Substitutions in a minibinder directed at a Pseudomonas DUF7673 domain-containing protein

The target was a DUF7673 domain-containing protein from Pseudomonas, with the sequence: MDMATRSALEHLLALAERDTTQSSKVANFLLAWWNAPENGGFDFADLYGLNQQTASCCGVVFSWIAQNGATPEAIGYAPRFRALALKWHGIK

The starting design was a 64-residue minibinder: MSESEKADEAFLRAMERLAKKGYTLRILQDDDGNQIYILANDDETAPFYDSEEFAEALEKIAES

Predicted structure:
């Protein structure tokens, strides 16, 4: 994963780990990539609730996913995504 | 603007168009661990069985 994509992903993760109005939407975007059967998928309409920088970061990461077909596990982010799933979907 | 930045803008444009049409995305795995990309709204469901096929569809959506 290139530095620009990694930087975009880190921005999204940092936001999703907070409790702002954008945080839940960003979390749904990320978790749909990692575990859609458990997390219900990503609704593209959620982009309307994001500021321009955050929406751009989603575009960068989305482009990378489409071009590479890799999982968060494949790029070493599994523990952080697991914690995010616990935060937003509770104790399983 | 680099080729990477042009691709990112096209895919963001595709995401915005999917939003207007009410689509969701699911990324699932088959029995062999290959990813399946599913775009769906109230009217239709469109599966894509590899990232190349999915990326081509997004490029077409970006240009529509």
């Amino acid at each position: 994963m290139d530095m620009a994509t990694r930087s975009a992903l880190e921005h999204l993760l940092a936001l999703a780990e907070r409790d702002t109005t954008q945080s839940s939407k960003v979390a749904n975007f990320l978790l749909a990539w990692w575990n859609a059967p458990e997390n219900g998928g990503f609704d593209f309409a959620d982009l309307y609730g994001l500021n321009q920088q955050t929406a751009s970061c989603c575009g960068v990461v989305f482009s990378w996913i489409a071009q590479n077909g890799a999982t968060p596990e494949a790029i070493g982010y599994a523990p952080r995504f697991r914690a995010l799933a616990l935060k937003w979907h509770g104790i399983k | 603007m680099s080729e990477s930045e042009k691709a990112d803008e096209a895919f963001l444009r595709a995401m915005e168009r999917l939003a207007k049409k009410g689509y969701t995305l699911r990324i699932l795995q088959d029995d062999d661990g290959n990813q399946i990309y599913i775009l769906a709204n109230d009217d239709e469901t469109a599966p894509f069985y590899d990232s190349e096929e999915f990326a081509e569809a997004l490029e077409k959506i970006a240009e529509s």

Binding was never measured; all structures and effects described here were computed predictions.

The first mutant carried A19E, in the binder's first helix, where alanine had rested against target F44 and Y48. Relative to the starting design, it was predicted to bind far worse. No reliable placement on the target emerged. A long, charged side chain probably could not fit into so close an approach to two aromatic rings.

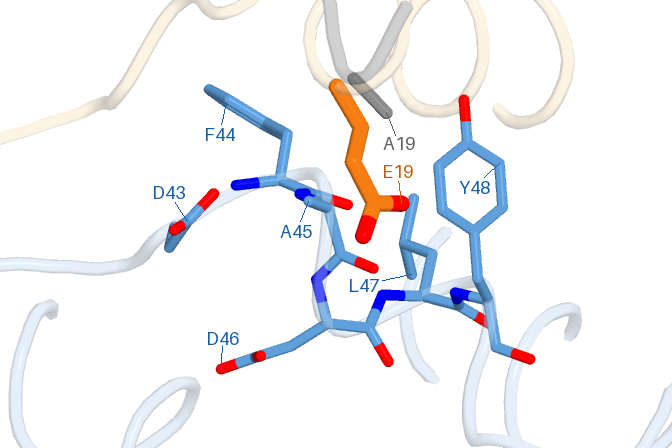
A19E overlaid on the earlier pose near target F44, L47 and Y48, with the old side chain in gray, the new one in orange and target residues in blue. The close-ups each come from a single predicted structure, whose polar contacts are dashed; a bond that most other predictions lack is treated as absent in the text.

Y37R replaced a tyrosine on the binder's second strand that had only grazed target I65 and G69. Swapping in arginine was expected to leave a weaker binder. The arginine formed hydrogen bonds to the backbone of target I65 and N68, but these apparently did not make up for the loss of the aromatic ring.

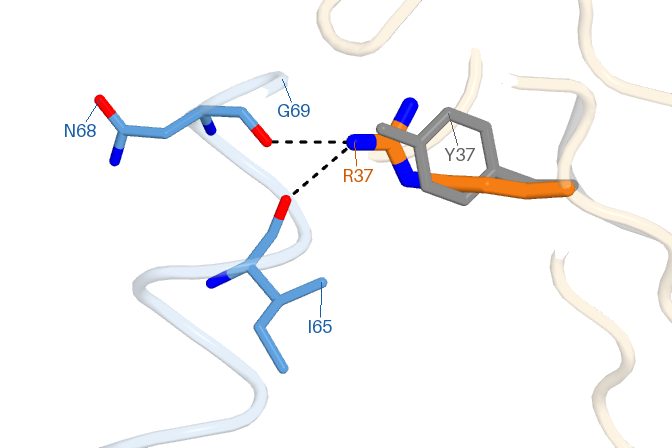
Y37R beside target I65, N68 and G69.

Q35P/L39I altered two positions on the same strand. Binder Q35 had brushed target G69, A70 and T71, and L39 had leaned on target F44. Predicted binding went up, and this mutant became the working design. The proline settled against target G69, the isoleucine made no persistent contact, and binder E16 gained a hydrogen bond involving the backbone to target Y48. The pair may have seated the binder a little differently, but neither substitution could be credited alone.

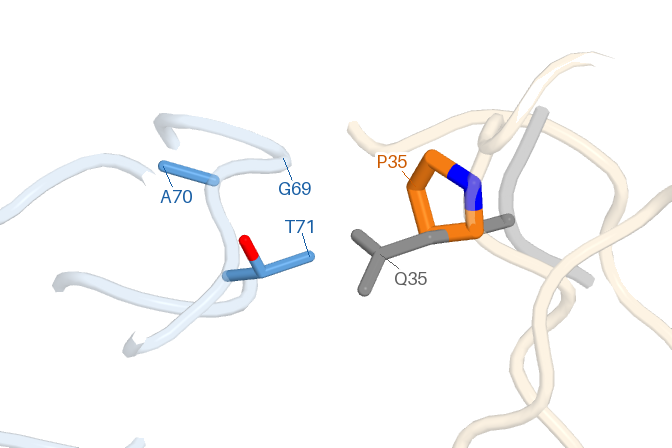
Q35P beside target G69, A70 and T71.

I27F/Q29L lay on the binder's first strand. I27 had packed against target W33 and shared a backbone hydrogen bond with A32, while Q29 had skimmed target W34 and T71. Judged against the working design, the pair conferred greatly diminished binding in the model. The phenylalanine reached target W33, I65 and T71, the leucine met T71, and binder Y37 bonded to the backbone of I65. However, the hydrogen bonds from binder position 27 to A32 and from E16 to Y48 disappeared, suggesting that the added bulk had shifted the binder.

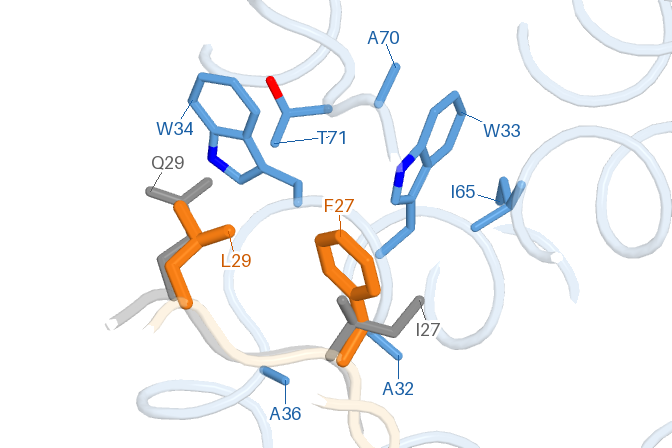
I27F/Q29L among target A32, W33, W34, I65 and T71.

A19G removed the methyl group that sat against target F44 and Y48. This mutant was expected to bind more avidly than the working design, and it was carried forward. Glycine made only slight contact with target F44, A45 and Y48. Binder K20 now lay against Y48, while binder Y23 stopped packing against F44. Although glycine usually destabilizes a helix, here it may have let the helix settle more comfortably on a crowded surface.

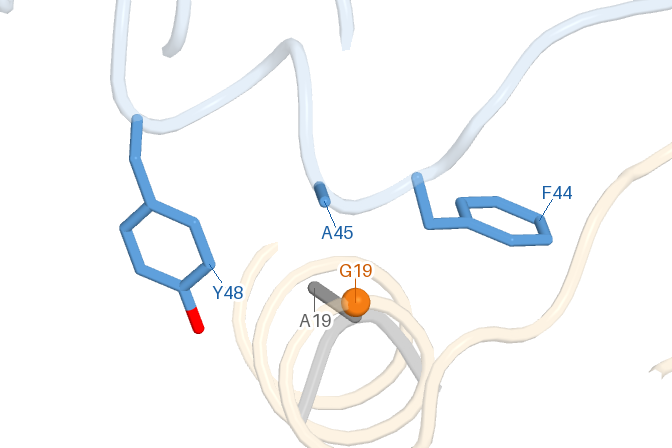
A19G facing target F44, A45 and Y48.

A55L enlarged a residue in the binder's second helix that had touched target A66. Modelled binding worsened sharply. Leucine still met A66, and binder T24 gained contact with target F42, but binder L12 lost target L47 and G59, and binder M15 lost target F29. The larger side chain probably acted as a wedge, lifting the first helix from its site.

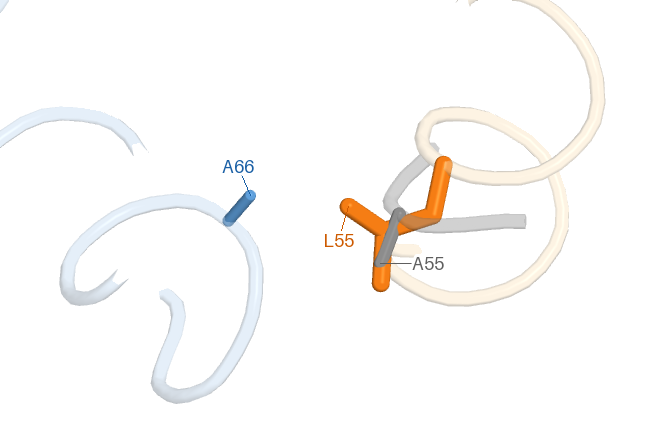
Binder substitution A55L against target A66.

M15K/I39V combined changes in the first helix and second strand. Binder M15 had nestled among target F29, F44, L47, C58 and F62, whereas I39 had only marginal contact with F44. Relative to the working design, the mutant was predicted to bind far worse. The model found no dependable arrangement of the complex. Burying a lysine charge in a hydrophobic pocket was the likelier cause, although the two substitutions were not separated.

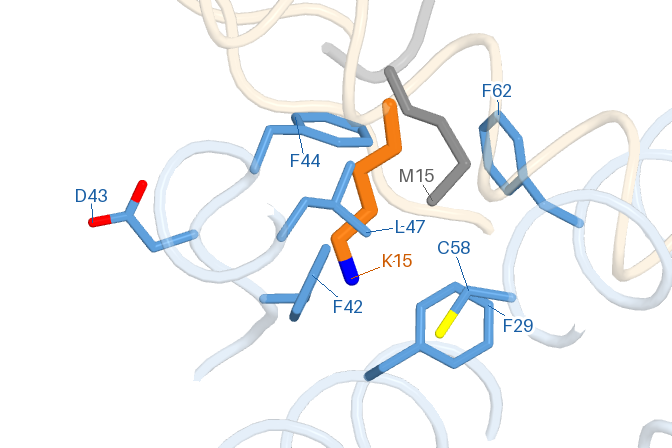
M15K superimposed on the earlier pose, with target F29, F44, L47, C58 and F62.

Y37G removed the side chain of the binder tyrosine that lightly touched target I65 and G69. Swapping in glycine was expected to leave a much weaker binder. No well-defined complex was obtained, a result that such sparse contacts did not explain. Since arginine had also fared worse here, the ring may have supported the binder's own fold, and glycine is additionally a poor strand former.

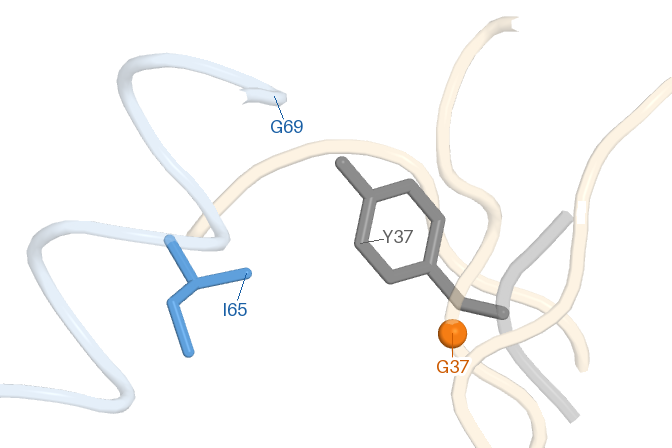
Y37G near target I65 and G69.

A7S added a hydroxyl to the binder's first helix, where alanine had just reached target S63 and Q67. Predicted binding stayed about the same, and the substitution was not kept. Serine formed hydrogen bonds with both target residues. At the edge of the interface, these probably did little more than replace bonds to water.

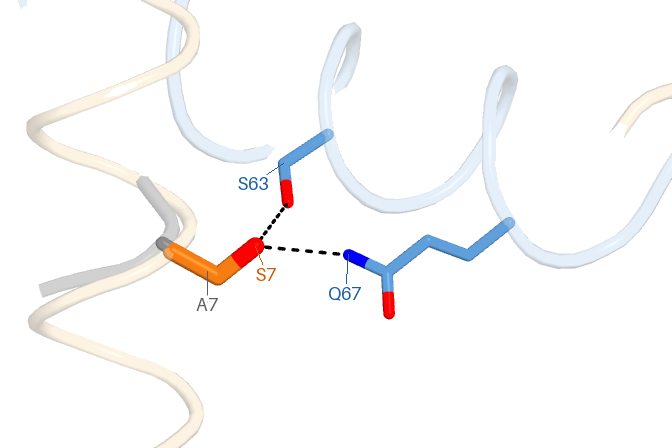
A7S beside target S63 and Q67.

G19V placed a branched side chain where the binder's glycine had skimmed target F44, A45 and Y48. Judged against the working design, it conferred severely diminished predicted binding. The mutant could not be positioned with any certainty. With glycine favored over alanine, and both valine and glutamate strongly disfavored, lack of room was the simplest explanation for this position.

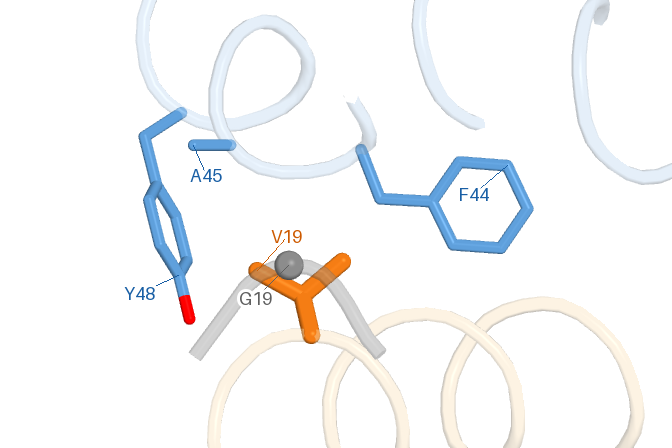
G19V facing target F44, A45 and Y48.

L25I/Q29R changed the binder's first strand. L25 had shared a backbone hydrogen bond with target F42 and rested on F44 and F62, while Q29 had brushed target T71. The mutant was expected to bind far less avidly than the working design. It yielded no trustworthy pose. The more extensive contacts of L25 made that position the stronger suspect, but this mutant alone could not assign the effect.

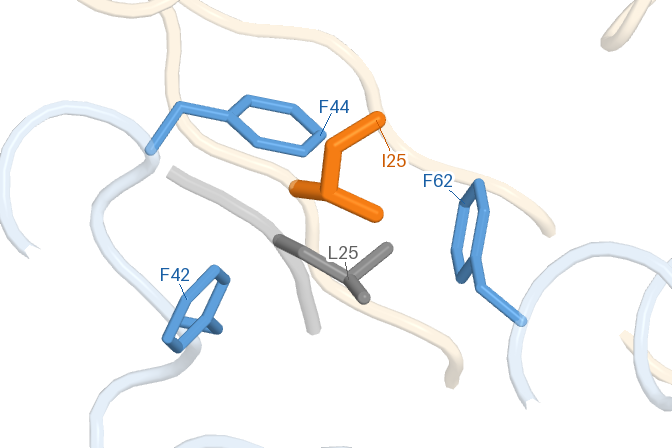
L25I with target F42, F44 and F62.

R26A shortened a residue on the same strand, where arginine had lain against target A36. Computed binding improved, and the mutant became the working design. Alanine made only glancing contact with target A32 and A36, and binder P35 no longer packed against target G69. The contacts thus offered no direct explanation. Removing a long, flexible, charged side chain may have eased the strand's approach to the target.

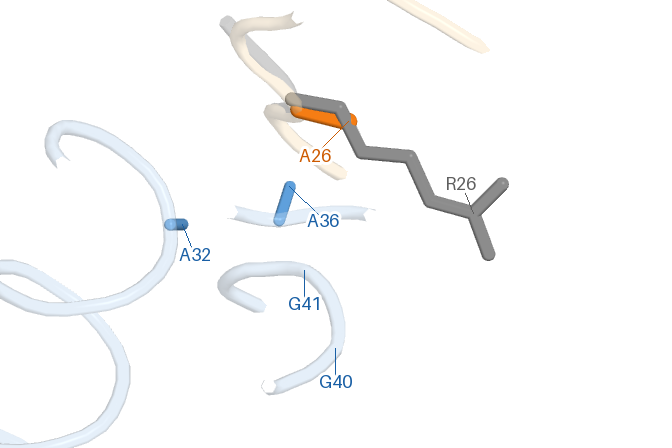
R26A near target A32, A36, G40 and G41.

T24S removed a methyl group from a residue of the binder's first strand that lightly touched target F42, D43 and F44. Relative to the working design, it was predicted to bind about the same, and threonine was retained. Serine made the same faint contacts, suggesting that the methyl group contributed little.

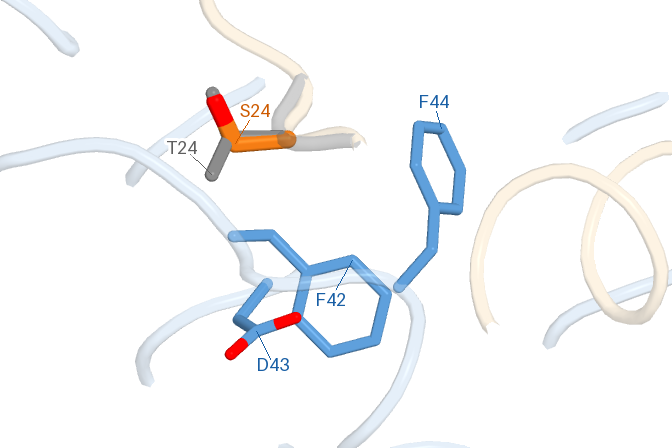
T24S alongside target F42, D43 and F44.

L12F/N41S paired substitutions in the first helix and second strand. Binder L12 had rested on target L47, A55 and G59, while N41 had no lasting contact with the target. Swapping in the pair was expected to leave a far weaker binder. Phenylalanine touched the same residues as leucine and serine stayed clear of the target, but binder M15 lost target F29 and C58. The ring may have propped the methionine out of its pocket, although an effect of N41S on the binder's fold was not excluded.

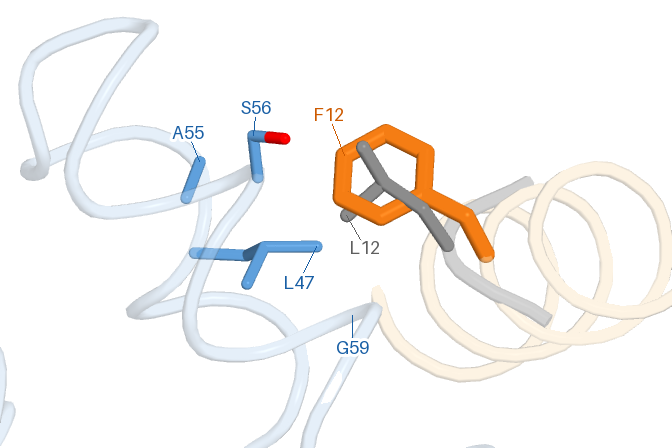
L12F against target L47, A55, S56 and G59.

L58F introduced a ring into the binder's second helix, where leucine had packed against target F62. Predicted binding went down steeply. Phenylalanine reached target F44 as well as F62, but binder F11 parted from target Q67 and binder A55 from target A66. As with A55L, extra bulk on this helix seemed to pry apart contacts elsewhere.

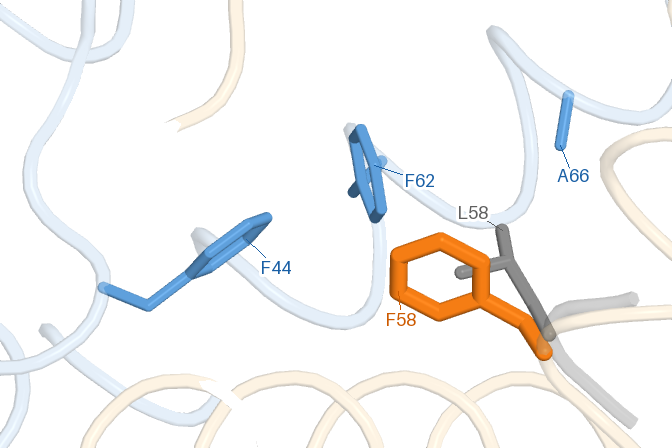
L58F with target F44, F62 and A66.

L25I was then made alone, at the binder leucine that lay on target F44 and F62 and bonded through its backbone to F42. Judged against the working design, it conferred greatly diminished binding in the model. No credible pose was found, so this substitution could have sufficed to explain the L25I/Q29R result. Isoleucine is as hydrophobic as leucine but branches nearer the backbone, which probably spoiled the fit against the rings or disturbed the backbone pairing.

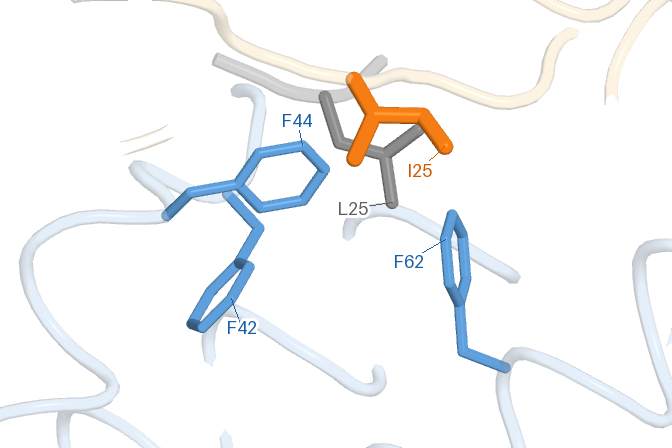
The single substitution L25I with target F42, F44 and F62.

M15A/L18K altered two residues of the binder's first helix. M15 had filled the pocket formed by target F29, F44, L47, C58 and F62, and L18 had leaned on F44. The mutant was expected to bind far less avidly than the working design. Its position on the target was left unresolved. Alanine would have emptied much of the pocket and lysine would have brought charge beside F44, and either or both could have been responsible.

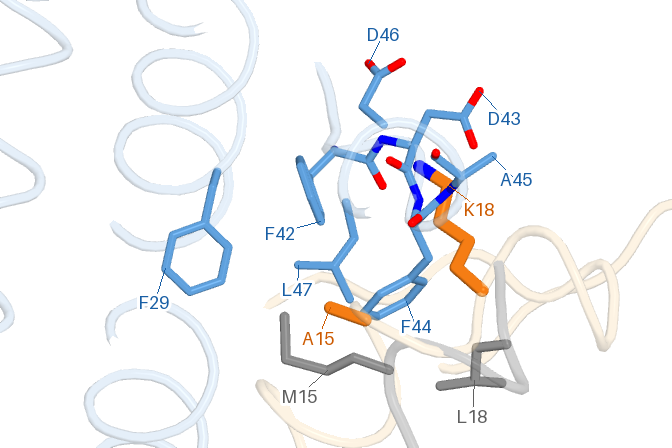
M15A/L18K overlaid on the earlier pose, near target F29, F44 and L47.

A26K restored a long, basic side chain where the binder's alanine had grazed target A32 and A36. Predicted binding worsened, and alanine was kept. Lysine packed against target A36 and G41, and binder P35 regained target G69. Both lysine and arginine therefore made closer contact than alanine yet fared worse, suggesting that length or positive charge was unwelcome here.

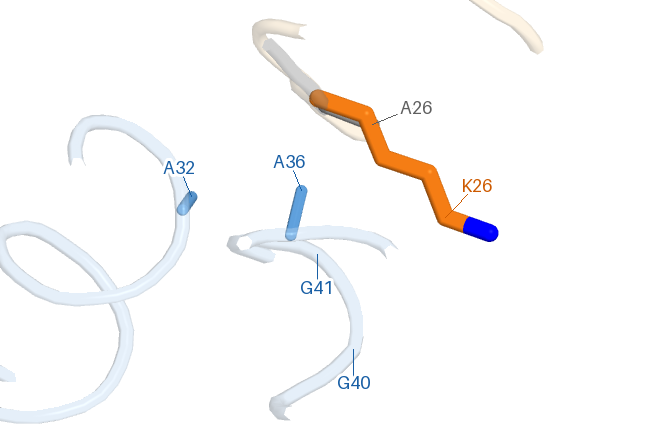
A26K near target A32, A36, G40 and G41.

The best design carried A19G/R26A/Q35P/L39I and was predicted to bind far better than the starting design, with a confidently modelled interface. Its sequence was: MSESEKADEAFLRAMERLGKKGYTLAILQDDDGNPIYIIANDDETAPFYDSEEFAEALEKIAES

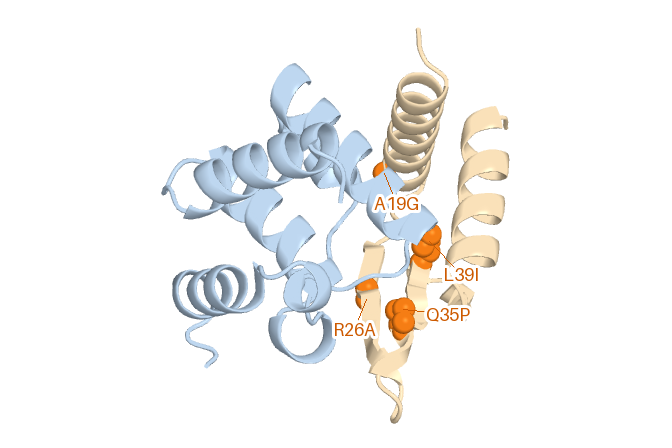
The final complex, with the target in pale blue, the binder in pale orange and side chains that differ from the start as orange spheres.

Taken together, the predictions favored a binder that covered the target's hydrophobic patch around F44 and F62 with closely fitting side chains. Binder M15 occupied the pocket lined by target F29, F44, L47, C58 and F62, with L12, L18, L25, F54 and L58 around it. Leucine was preferred to isoleucine at binder position 25 and to phenylalanine at 58, and mutants that changed L12, M15 or L18 all fared poorly, though each carried a second substitution. Backbone hydrogen bonds from binder Y23, L25 and I27 to target F44, F42 and A32 held the first strand and the loop before it. Along the first helix, binder D8 bonded to target S63, F11 lay on S63, A66 and Q67, and E16 and K20 met Y48.

The predictions also favored small residues where the binder came close to the target: glycine at binder position 19 and alanine at 26 and 55. Tyrosine was best kept at 37 despite its slight contact, and P35 and I39 were supported only as a pair. Serine at 7 or 24 made little difference. The changes to avoid were added bulk at tight positions, charge within the hydrophobic patch, and new peripheral contacts gained at the expense of the central fit.